# Side-chain edits in a minibinder designed against dihydrofolate reductase

Target, dihydrofolate reductase from Saprospiraceae: MTISCIVAMNDGGCIGLNNALPWHLPADLMFFKKHTMGHHLLMGRKCFDSIGRALPGRTNIIVTRNPEFAISDCLIVGSIGEGILRARERGEQELFIIGGGQIYNQSKALWNKLYLTLVGNHGPCDTYFPELSLDRWTLDSREDREPDGKNPLPHSFRIYSKKTAHPG

Starting binder, 70 residues: MSEEEKERRRRAFAEALERGDYAKVAELADRFGGALSPFSALFLVGLFKDDLTPEELAAFLVEKLERPKR

Structure prediction before any mutation:
């Protein structure tokens, strides 16, 4: 099973402000939907709370230590490891880790693939993507986009695969 | 919030969503206040606009206004 991270961040590594994205970029939300549709999503409780309901067409796994937390349309697990096992047991081929910042930081050693949107923007921020050296990653595809009528910011969609052999 | 005020807010969001007027959606979220910021409103619109009708999405946005921040 492939474990994929999918994330949008700005030039400063910002992934959030006040439990929301600090930009409007519908092309990124279309990219997110395109790649995640039909798959298992793994997210923290705070990430789920910012959305407020299960994302349609995808199996939503919420990581929380609260034993009373329950959402009828979601799988509730006590750890990232448990969430991964649940997806594997259900026959998933590619699990998407969708955030937030704590979940990214705790899971980054497990990622096999990275779907990265770089947003050409700066501004106030309270949540950052963890430091990740791309030296052990291969860039598989890159699509750079200029601003347009619906997307006011320059952005780049990049897909990386983790290298399977240690160079050197 | 009264049921009458909920319906008024829902109708305002639905009308903006029918037109694809997302700047108005953000303005309404800011004006109505509560737990739904303008960026949060636009984020939820982007996540759900292809899966919910304008009326359903408007109702969902009104629900988010009423929830306390977490």
């Amino acid at each position: 099973m492939t474990i994929s991270c999918i994330v949008a961040m700005n030039d400063g590594g910002c992934i959030g402000l006040n439990n929301a994205l600090p930009w409007h970029l519908p092309a990124d939300l279309m990219f997110f939907k395109k790649h995640t549709m039909g798959h298992h999503l793994l997210m923290g409780r705070k990430c789920f709370d910012s959305i407020g309901r299960a994302l349609p067409g995808r199996t939503n796994i919420i990581v929380t230590r609260n034993p009373e937390f329950a959402i009828s349309d979601c799988l509730i697990v006590g750890s990232i490891g448990e969430g991964i096992l649940r997806a594997r047991e259900r026959g998933e081929q590619e699990l998407f880790i969708i955030g937030g910042g704590q979940i990214y930081n705790q899971s980054k050693a497990l990622w096999n693939k990275l779907y990265l949107t770089l947003v050409g923007n700066h501004g106030p921020c309270d949540t950052y993507f963890p430091e990740l050296s791309l030296d052990r990653w291969t860039l598989d595809s890159r699509e750079d986009r200029e601003p347009d009528g619906k997307n006011p910011l320059p952005h780049s969609f990049r897909i990386y695969s983790k290298k399977t052999a240690h160079p050197g | 919030m009264s049921e009458e005020e909920k319906e008024r807010r829902r109708r305002a969001f639905a009308e903006a969503l029918e037109r694809g007027d997302y700047a108005k959606v953000a303005e309404l979220a800011d004006r109505f206040g509560g737990a739904l910021s303008p960026f949060s409103a636009l984020f939820l619109v982007g996540l759900f606009k292809d899966d919910l009708t304008p009326e359903e999405l408007a109702a969902f946005l009104v629900e988010k206004l009423e929830r306390p921040k977490r």

The site combines helical target residues, including Leu29, Phe32, Lys33 and Ile51, with loops spanning Ala20 to His24 and Gly52 to Arg58. Helix 3 of the binder lays hydrophobic side chains across this surface, while helix 4 meets the stretch from target Asp49 to Arg53. All structures and effects on binding described here are computational predictions, not laboratory measurements.

Each variant is built on, and compared with, the best design so far. Edits always refer to the binder.

## p.Arg67His

Binder Arg67 lies in a loop and has no lasting contact with the target. With histidine in its place, predicted binding is essentially unchanged. The new residue does not engage the target either, which probably explains the indifference, and the starting design is retained.

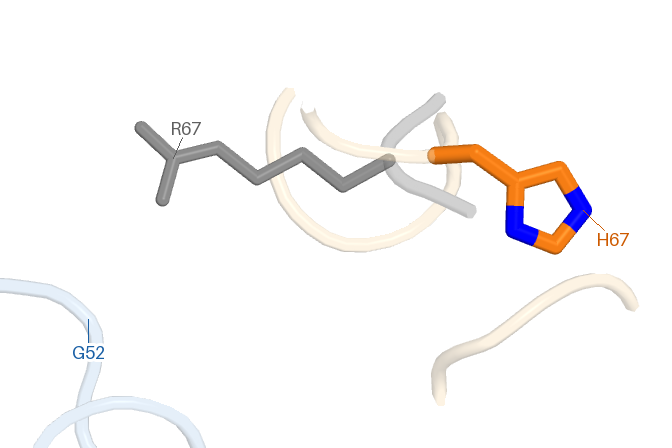
The p.Arg67His edit and target Gly52, with the old side chain in gray, the new one in orange and the target in blue. The close-ups each come from a single predicted structure, whose polar contacts are dashed; the text counts only contacts that most of the models share.

## p.Phe43Asp/p.Asp51Gly

Binder Phe43, in helix 3, rests on target Leu21 and Leu29, while binder loop residue Asp51 forms a salt bridge with target Lys33 and touches Pro56. The paired edit is computed to be strongly unfavorable and is dropped. No reliable bound arrangement emerges. Placing a charge against leucines is a plausible cause, although the two edits cannot be separated.

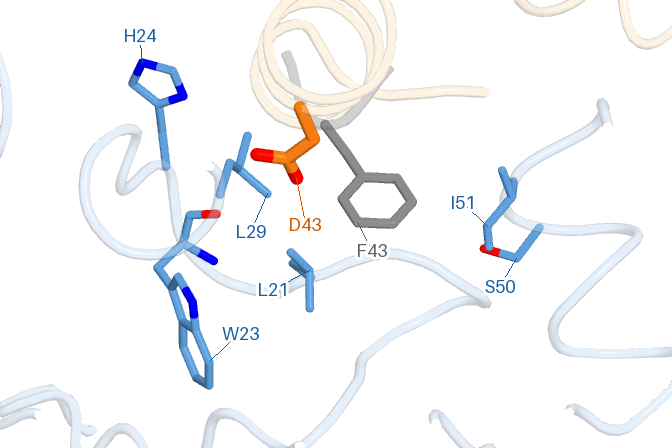
The p.Phe43Asp edit among target Leu21, Trp23, Leu29 and Ile51.

## p.Phe48Leu

In helix 3, binder Phe48 lies against target Ile51, Arg53, Leu55 and Pro56. The leucine variant is predicted to bind more weakly, so phenylalanine stays. The binder's placement becomes uncertain. Since leucine is also hydrophobic, this patch seems to need the breadth or flat shape of a ring.

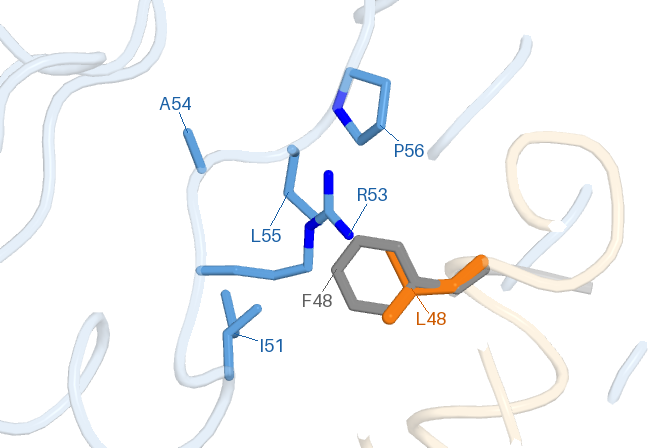
The p.Phe48Leu edit beside target Ile51, Arg53, Leu55 and Pro56.

## p.Phe48Glu

Glutamate now replaces the same binder ring, facing the patch from target Ile51 to Pro56. Much weaker binding is predicted, and the edit is discarded. Again the complex cannot be modelled with confidence. The larger penalty than with leucine may reflect the cost of stripping water from a carboxylate, added to the loss of the ring.

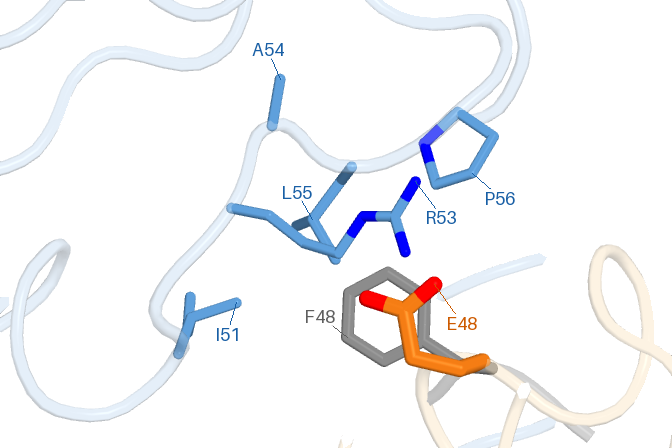
The p.Phe48Glu variant superposed on the earlier design's pose, with target Ile51, Arg53, Leu55 and Pro56.

## p.Ser40Gln

Binder Ser40, in helix 3, only grazes target Ala20. Changing it to glutamine is computed to be favorable, and this variant becomes the best design so far. Gln40 packs against Ala20 and hydrogen bonds to the backbone of target Ser50. The longer side chain apparently spans a gap that serine cannot, bringing its amide to a polar partner.

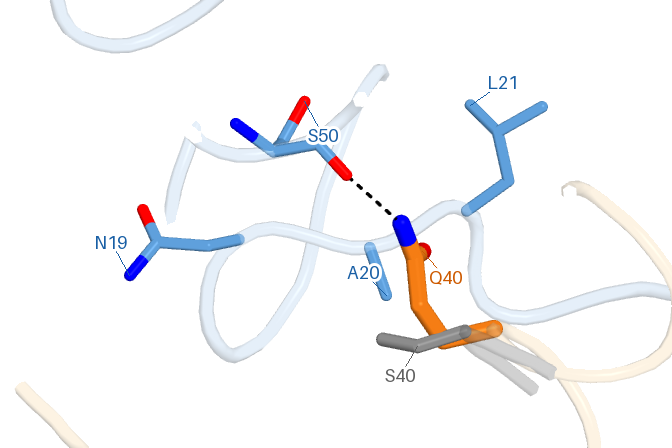
The p.Ser40Gln edit with target Asn19, Ala20, Leu21 and Ser50.

## p.Phe60His

From helix 4, binder Phe60 contacts target Gly52 and Arg53. The histidine variant is predicted to bind more tightly and is carried forward. His60 preserves that packing and adds a hydrogen bond to the backbone of target Ile51, while binder Leu52 now reaches target Arg53. Imidazole probably suits this loop because it offers both a flat face and hydrogen-bonding nitrogens.

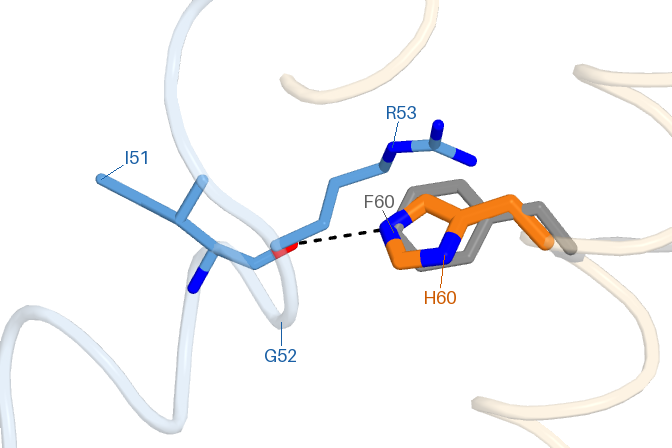
The p.Phe60His edit next to target Ile51, Gly52 and Arg53.

## p.Tyr22Glu/p.Lys64Met

Binder Tyr22, in helix 2, makes no persistent target contact, and binder Lys64, in helix 4, hydrogen bonds at this stage to the backbone of target Asp49 and Ser50. Together the edits are computed to be favorable, and both are kept. Glu22 gains a hydrogen bond to target His24, while Met64 trades the lysine's hydrogen bonds for packing against target Ile51 and Gly52. The benefit could come from the new polar contact, the nonpolar one or both.

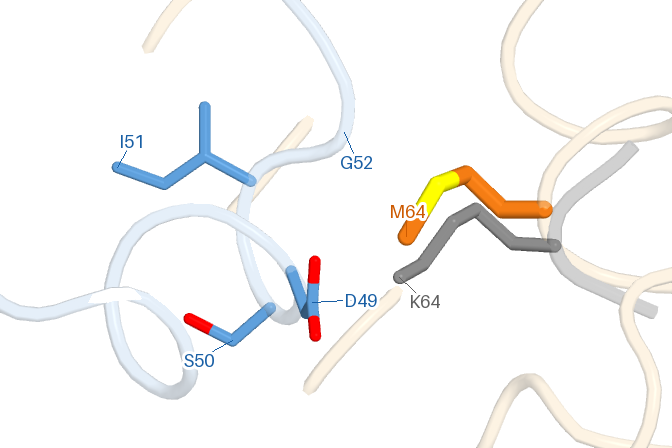
The p.Lys64Met edit alongside target Asp49, Ser50, Ile51 and Gly52.

## p.Gly46Leu

Binder Gly46, in helix 3, makes only marginal contact with target Leu29. With leucine there, the design is predicted to bind more weakly, and glycine is retained. Leu46 meets target Pro26 and Leu29, and its backbone bonds to target Lys33. Binder Leu47 also gains contacts with Leu29 and Lys33. However, binder Phe43 leaves target Ile51, and binder Asp51 loses its salt bridge. The added bulk may shift the helix, so that new contacts come at the expense of overall fit.

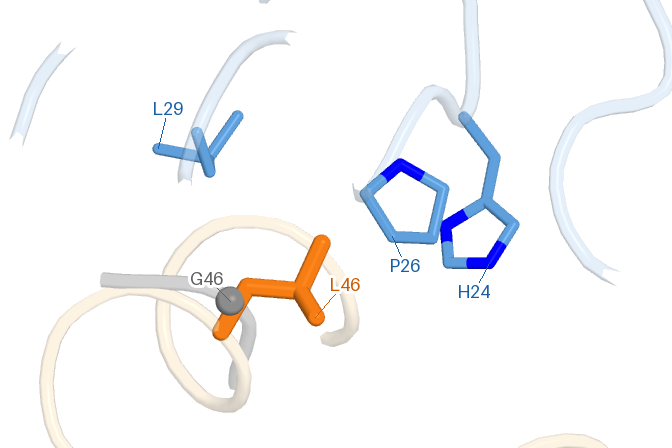
The p.Gly46Leu edit facing target His24, Pro26 and Leu29.

## p.Phe39Tyr/p.Leu52Trp

Binder Phe39, in helix 3, covers target Pro22, Trp23 and His24, and binder loop residue Leu52 touches target Arg53. The combination is computed to be roughly neutral and is not adopted. Both larger residues keep the same partners. Elsewhere, binder Glu63 forms a salt bridge with target Arg53, binder Met64 exchanges target Gly52 for Ser50, and binder Phe43 loses target Ile51. These changes may cancel or may each matter little.

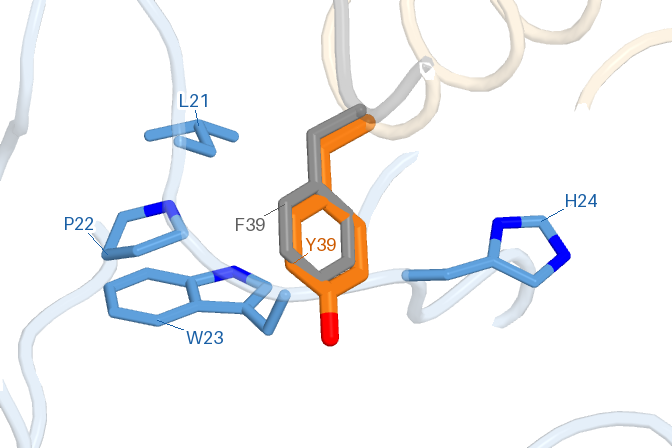
The p.Phe39Tyr edit with target Leu21, Pro22, Trp23 and His24.

## p.Phe48Ser/p.Asp51Ser

Serines replace binder Phe48, which spans target Ile51, Arg53, Leu55 and Pro56, and binder Asp51, which contacts target Lys33 and Pro56. This variant is predicted to bind far more weakly and is set aside. It has no dependable binding geometry. Loss of the ring is a likely contributor, given the single edits at position 48, but the share due to Asp51 is unknown.

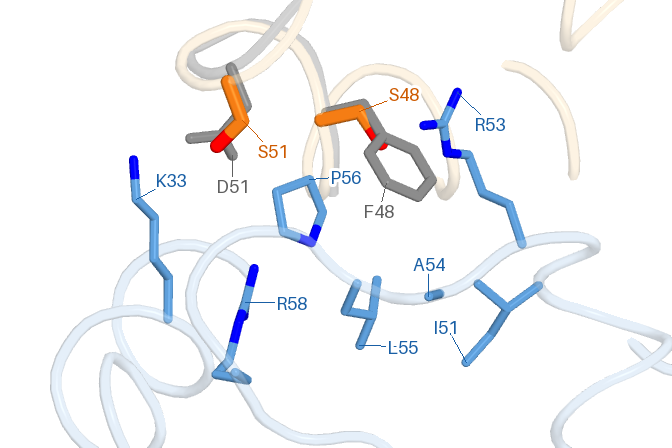
The p.Phe48Ser/p.Asp51Ser edits near target Lys33, Ile51, Arg53, Leu55 and Pro56.

## p.Leu44Tyr

Binder Leu44, in helix 3, sits against target Ile51. Tyrosine here is computed to be highly unfavorable, so leucine remains. Tyr44 contacts target Ser50 and Ile51 and hydrogen bonds to the Ser50 backbone. Yet binder Phe43 and Leu47 both part from target Ile51, and binder Glu22 loses its bond to target His24. The ring appears too large for this space and may wedge its neighbours away.

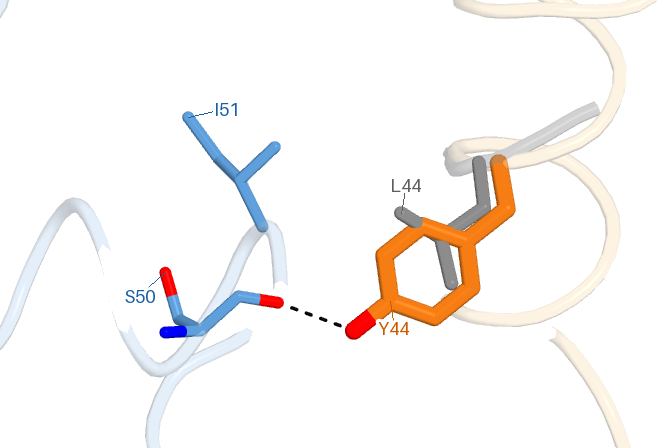
The p.Leu44Tyr edit beside target Ser50 and Ile51.

## p.Leu44Phe/p.Leu47Phe

Both of these helix 3 leucines touch target Ile51, and binder Leu47 also reaches target Phe32 and Leu55. With phenylalanine at both positions, the binder is predicted to bind much more weakly, and neither edit is kept. The modelled complex is too uncertain to assign contacts. Crowding would agree with the tyrosine result at position 44, though either ring could be responsible.

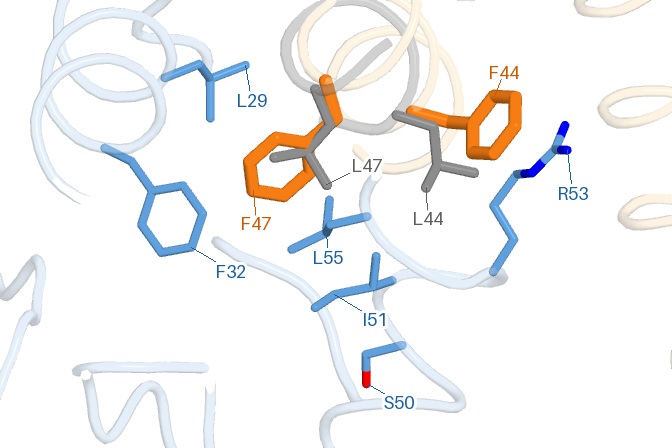
The p.Leu44Phe/p.Leu47Phe edits among target Leu29, Phe32, Ile51 and Leu55.

## p.Phe43Val/p.Leu44Val

In the best design so far, binder Phe43 contacts target Leu21, Leu29 and Ile51, sharing the last with binder Leu44. Shortening both to valine is computed to be unfavorable, and the variant is dropped. Val43 retains only Leu21, and Val44 merely brushes target Ser50 and Ile51. Binder Phe48 swaps target Ile51 for Ala54, while binder Arg67 picks up target Gly52. The valines probably underfill the interface, and their branching is also less suited to a helix.

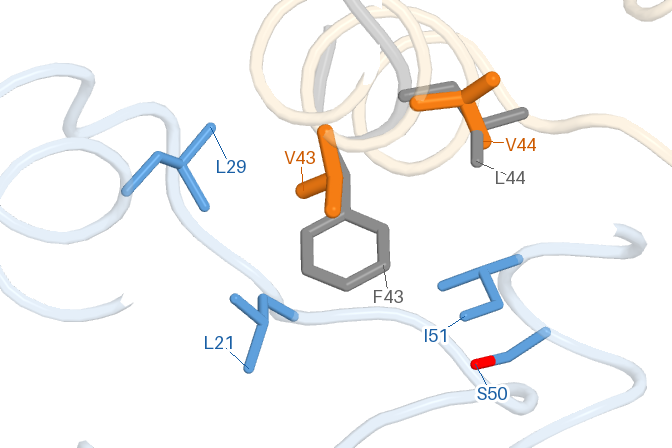
The p.Phe43Val/p.Leu44Val edits with target Leu21, Leu29, Ser50 and Ile51.

## p.Leu44Met

Methionine replaces binder Leu44 opposite target Ile51. Weaker binding is predicted, leaving the best design so far unchanged. Met44 still touches Ile51, although binder Phe43 no longer does. That contact also disappears in the neutral p.Phe39Tyr/p.Leu52Trp variant, so contacts alone do not explain the result. Leucine's compact shape may fit better than a long, flexible chain.

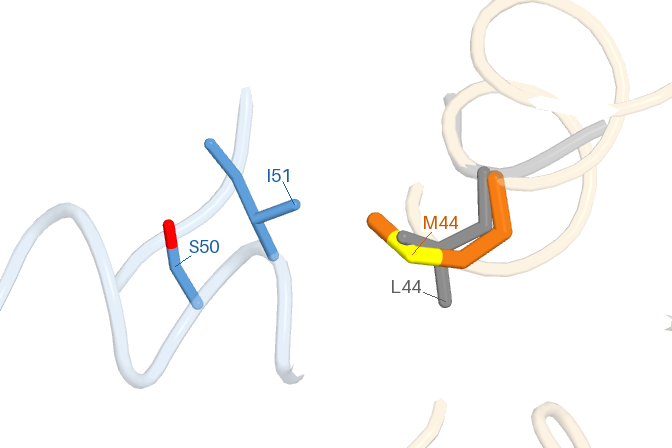
The p.Leu44Met edit next to target Ser50 and Ile51.

## p.Leu47Met

The same substitution is made at binder Leu47, whose partners are target Phe32, Ile51 and Leu55. The variant is predicted to bind about as tightly as before and is not carried forward. Met47 keeps Phe32 and Leu55 but exchanges Ile51 for target Leu29, and binder Met64 gains target Ser50. Target Lys33 bonds to the binder backbone at positions 46 and 47 instead of pairing with binder Asp51. This region seems able to rearrange around a flexible hydrophobic residue.

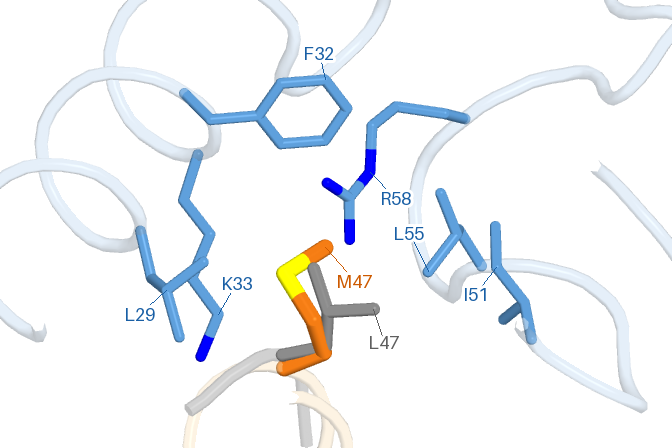
The p.Leu47Met edit among target Leu29, Phe32, Lys33, Ile51 and Leu55.

## p.Phe39Trp/p.Phe48Val

Binder Phe39 lies over target Pro22, Trp23 and His24, and binder Phe48 over target Ile51, Arg53, Leu55 and Pro56. Editing both is computed to be strongly unfavorable, so the phenylalanines stay. Trp39 loses Pro22, and Val48 keeps only faint contact with Leu55 and Pro56. Reduced packing at position 48 fits the other variants there, but a cost from tryptophan cannot be excluded.

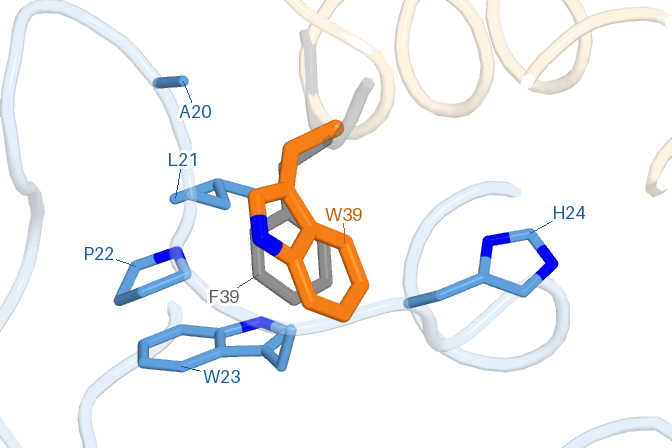
The p.Phe39Trp edit with target Ala20 through His24.

## The resulting design

The best design overall carries p.Tyr22Glu/p.Ser40Gln/p.Phe60His/p.Lys64Met. It is predicted to bind far more tightly than the starting binder, and its interface is modelled with confidence.

Final sequence: MSEEEKERRRRAFAEALERGDEAKVAELADRFGGALSPFQALFLVGLFKDDLTPEELAAHLVEMLERPKR

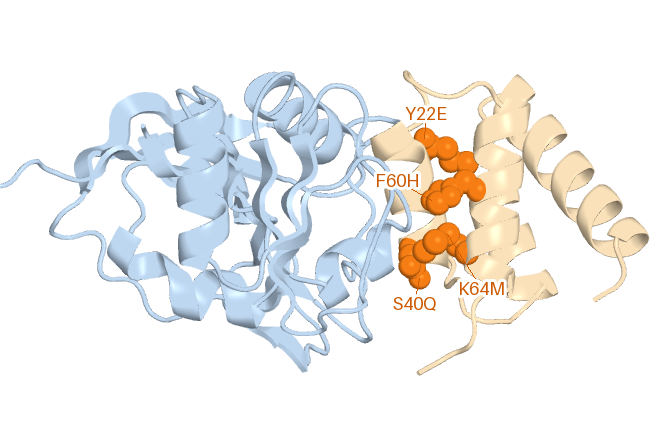
The whole final complex, with the target in pale blue, the binder in pale orange and the side chains that differ from the start as orange spheres.

## What the predictions favor

The predictions favor a hydrophobic helix 3 face, with binder Phe43, Leu44, Leu47 and Phe48 gathered around target Ile51. Single edits give the clearest support for phenylalanine at position 48 and leucine at 44, whereas the case for a large nonpolar residue at 43 rests on paired edits. Binder position 47 accepts leucine or methionine, and 46 does better with glycine than leucine. Position 39 accommodates phenylalanine or, in a paired edit, tyrosine.

The computed gains arise around this core. Binder Gln40 and His60 each combine packing with a hydrogen bond to the target backbone. Binder Glu22 and Met64, favorable as a pair, supply a polar partner for target His24 and nonpolar cover for target Ile51 and Gly52.

The predictions argue against placing charges in the core, shrinking its side chains or introducing rings at binder position 44. Added contacts are expected to help most when the existing helix 3 packing stays in place.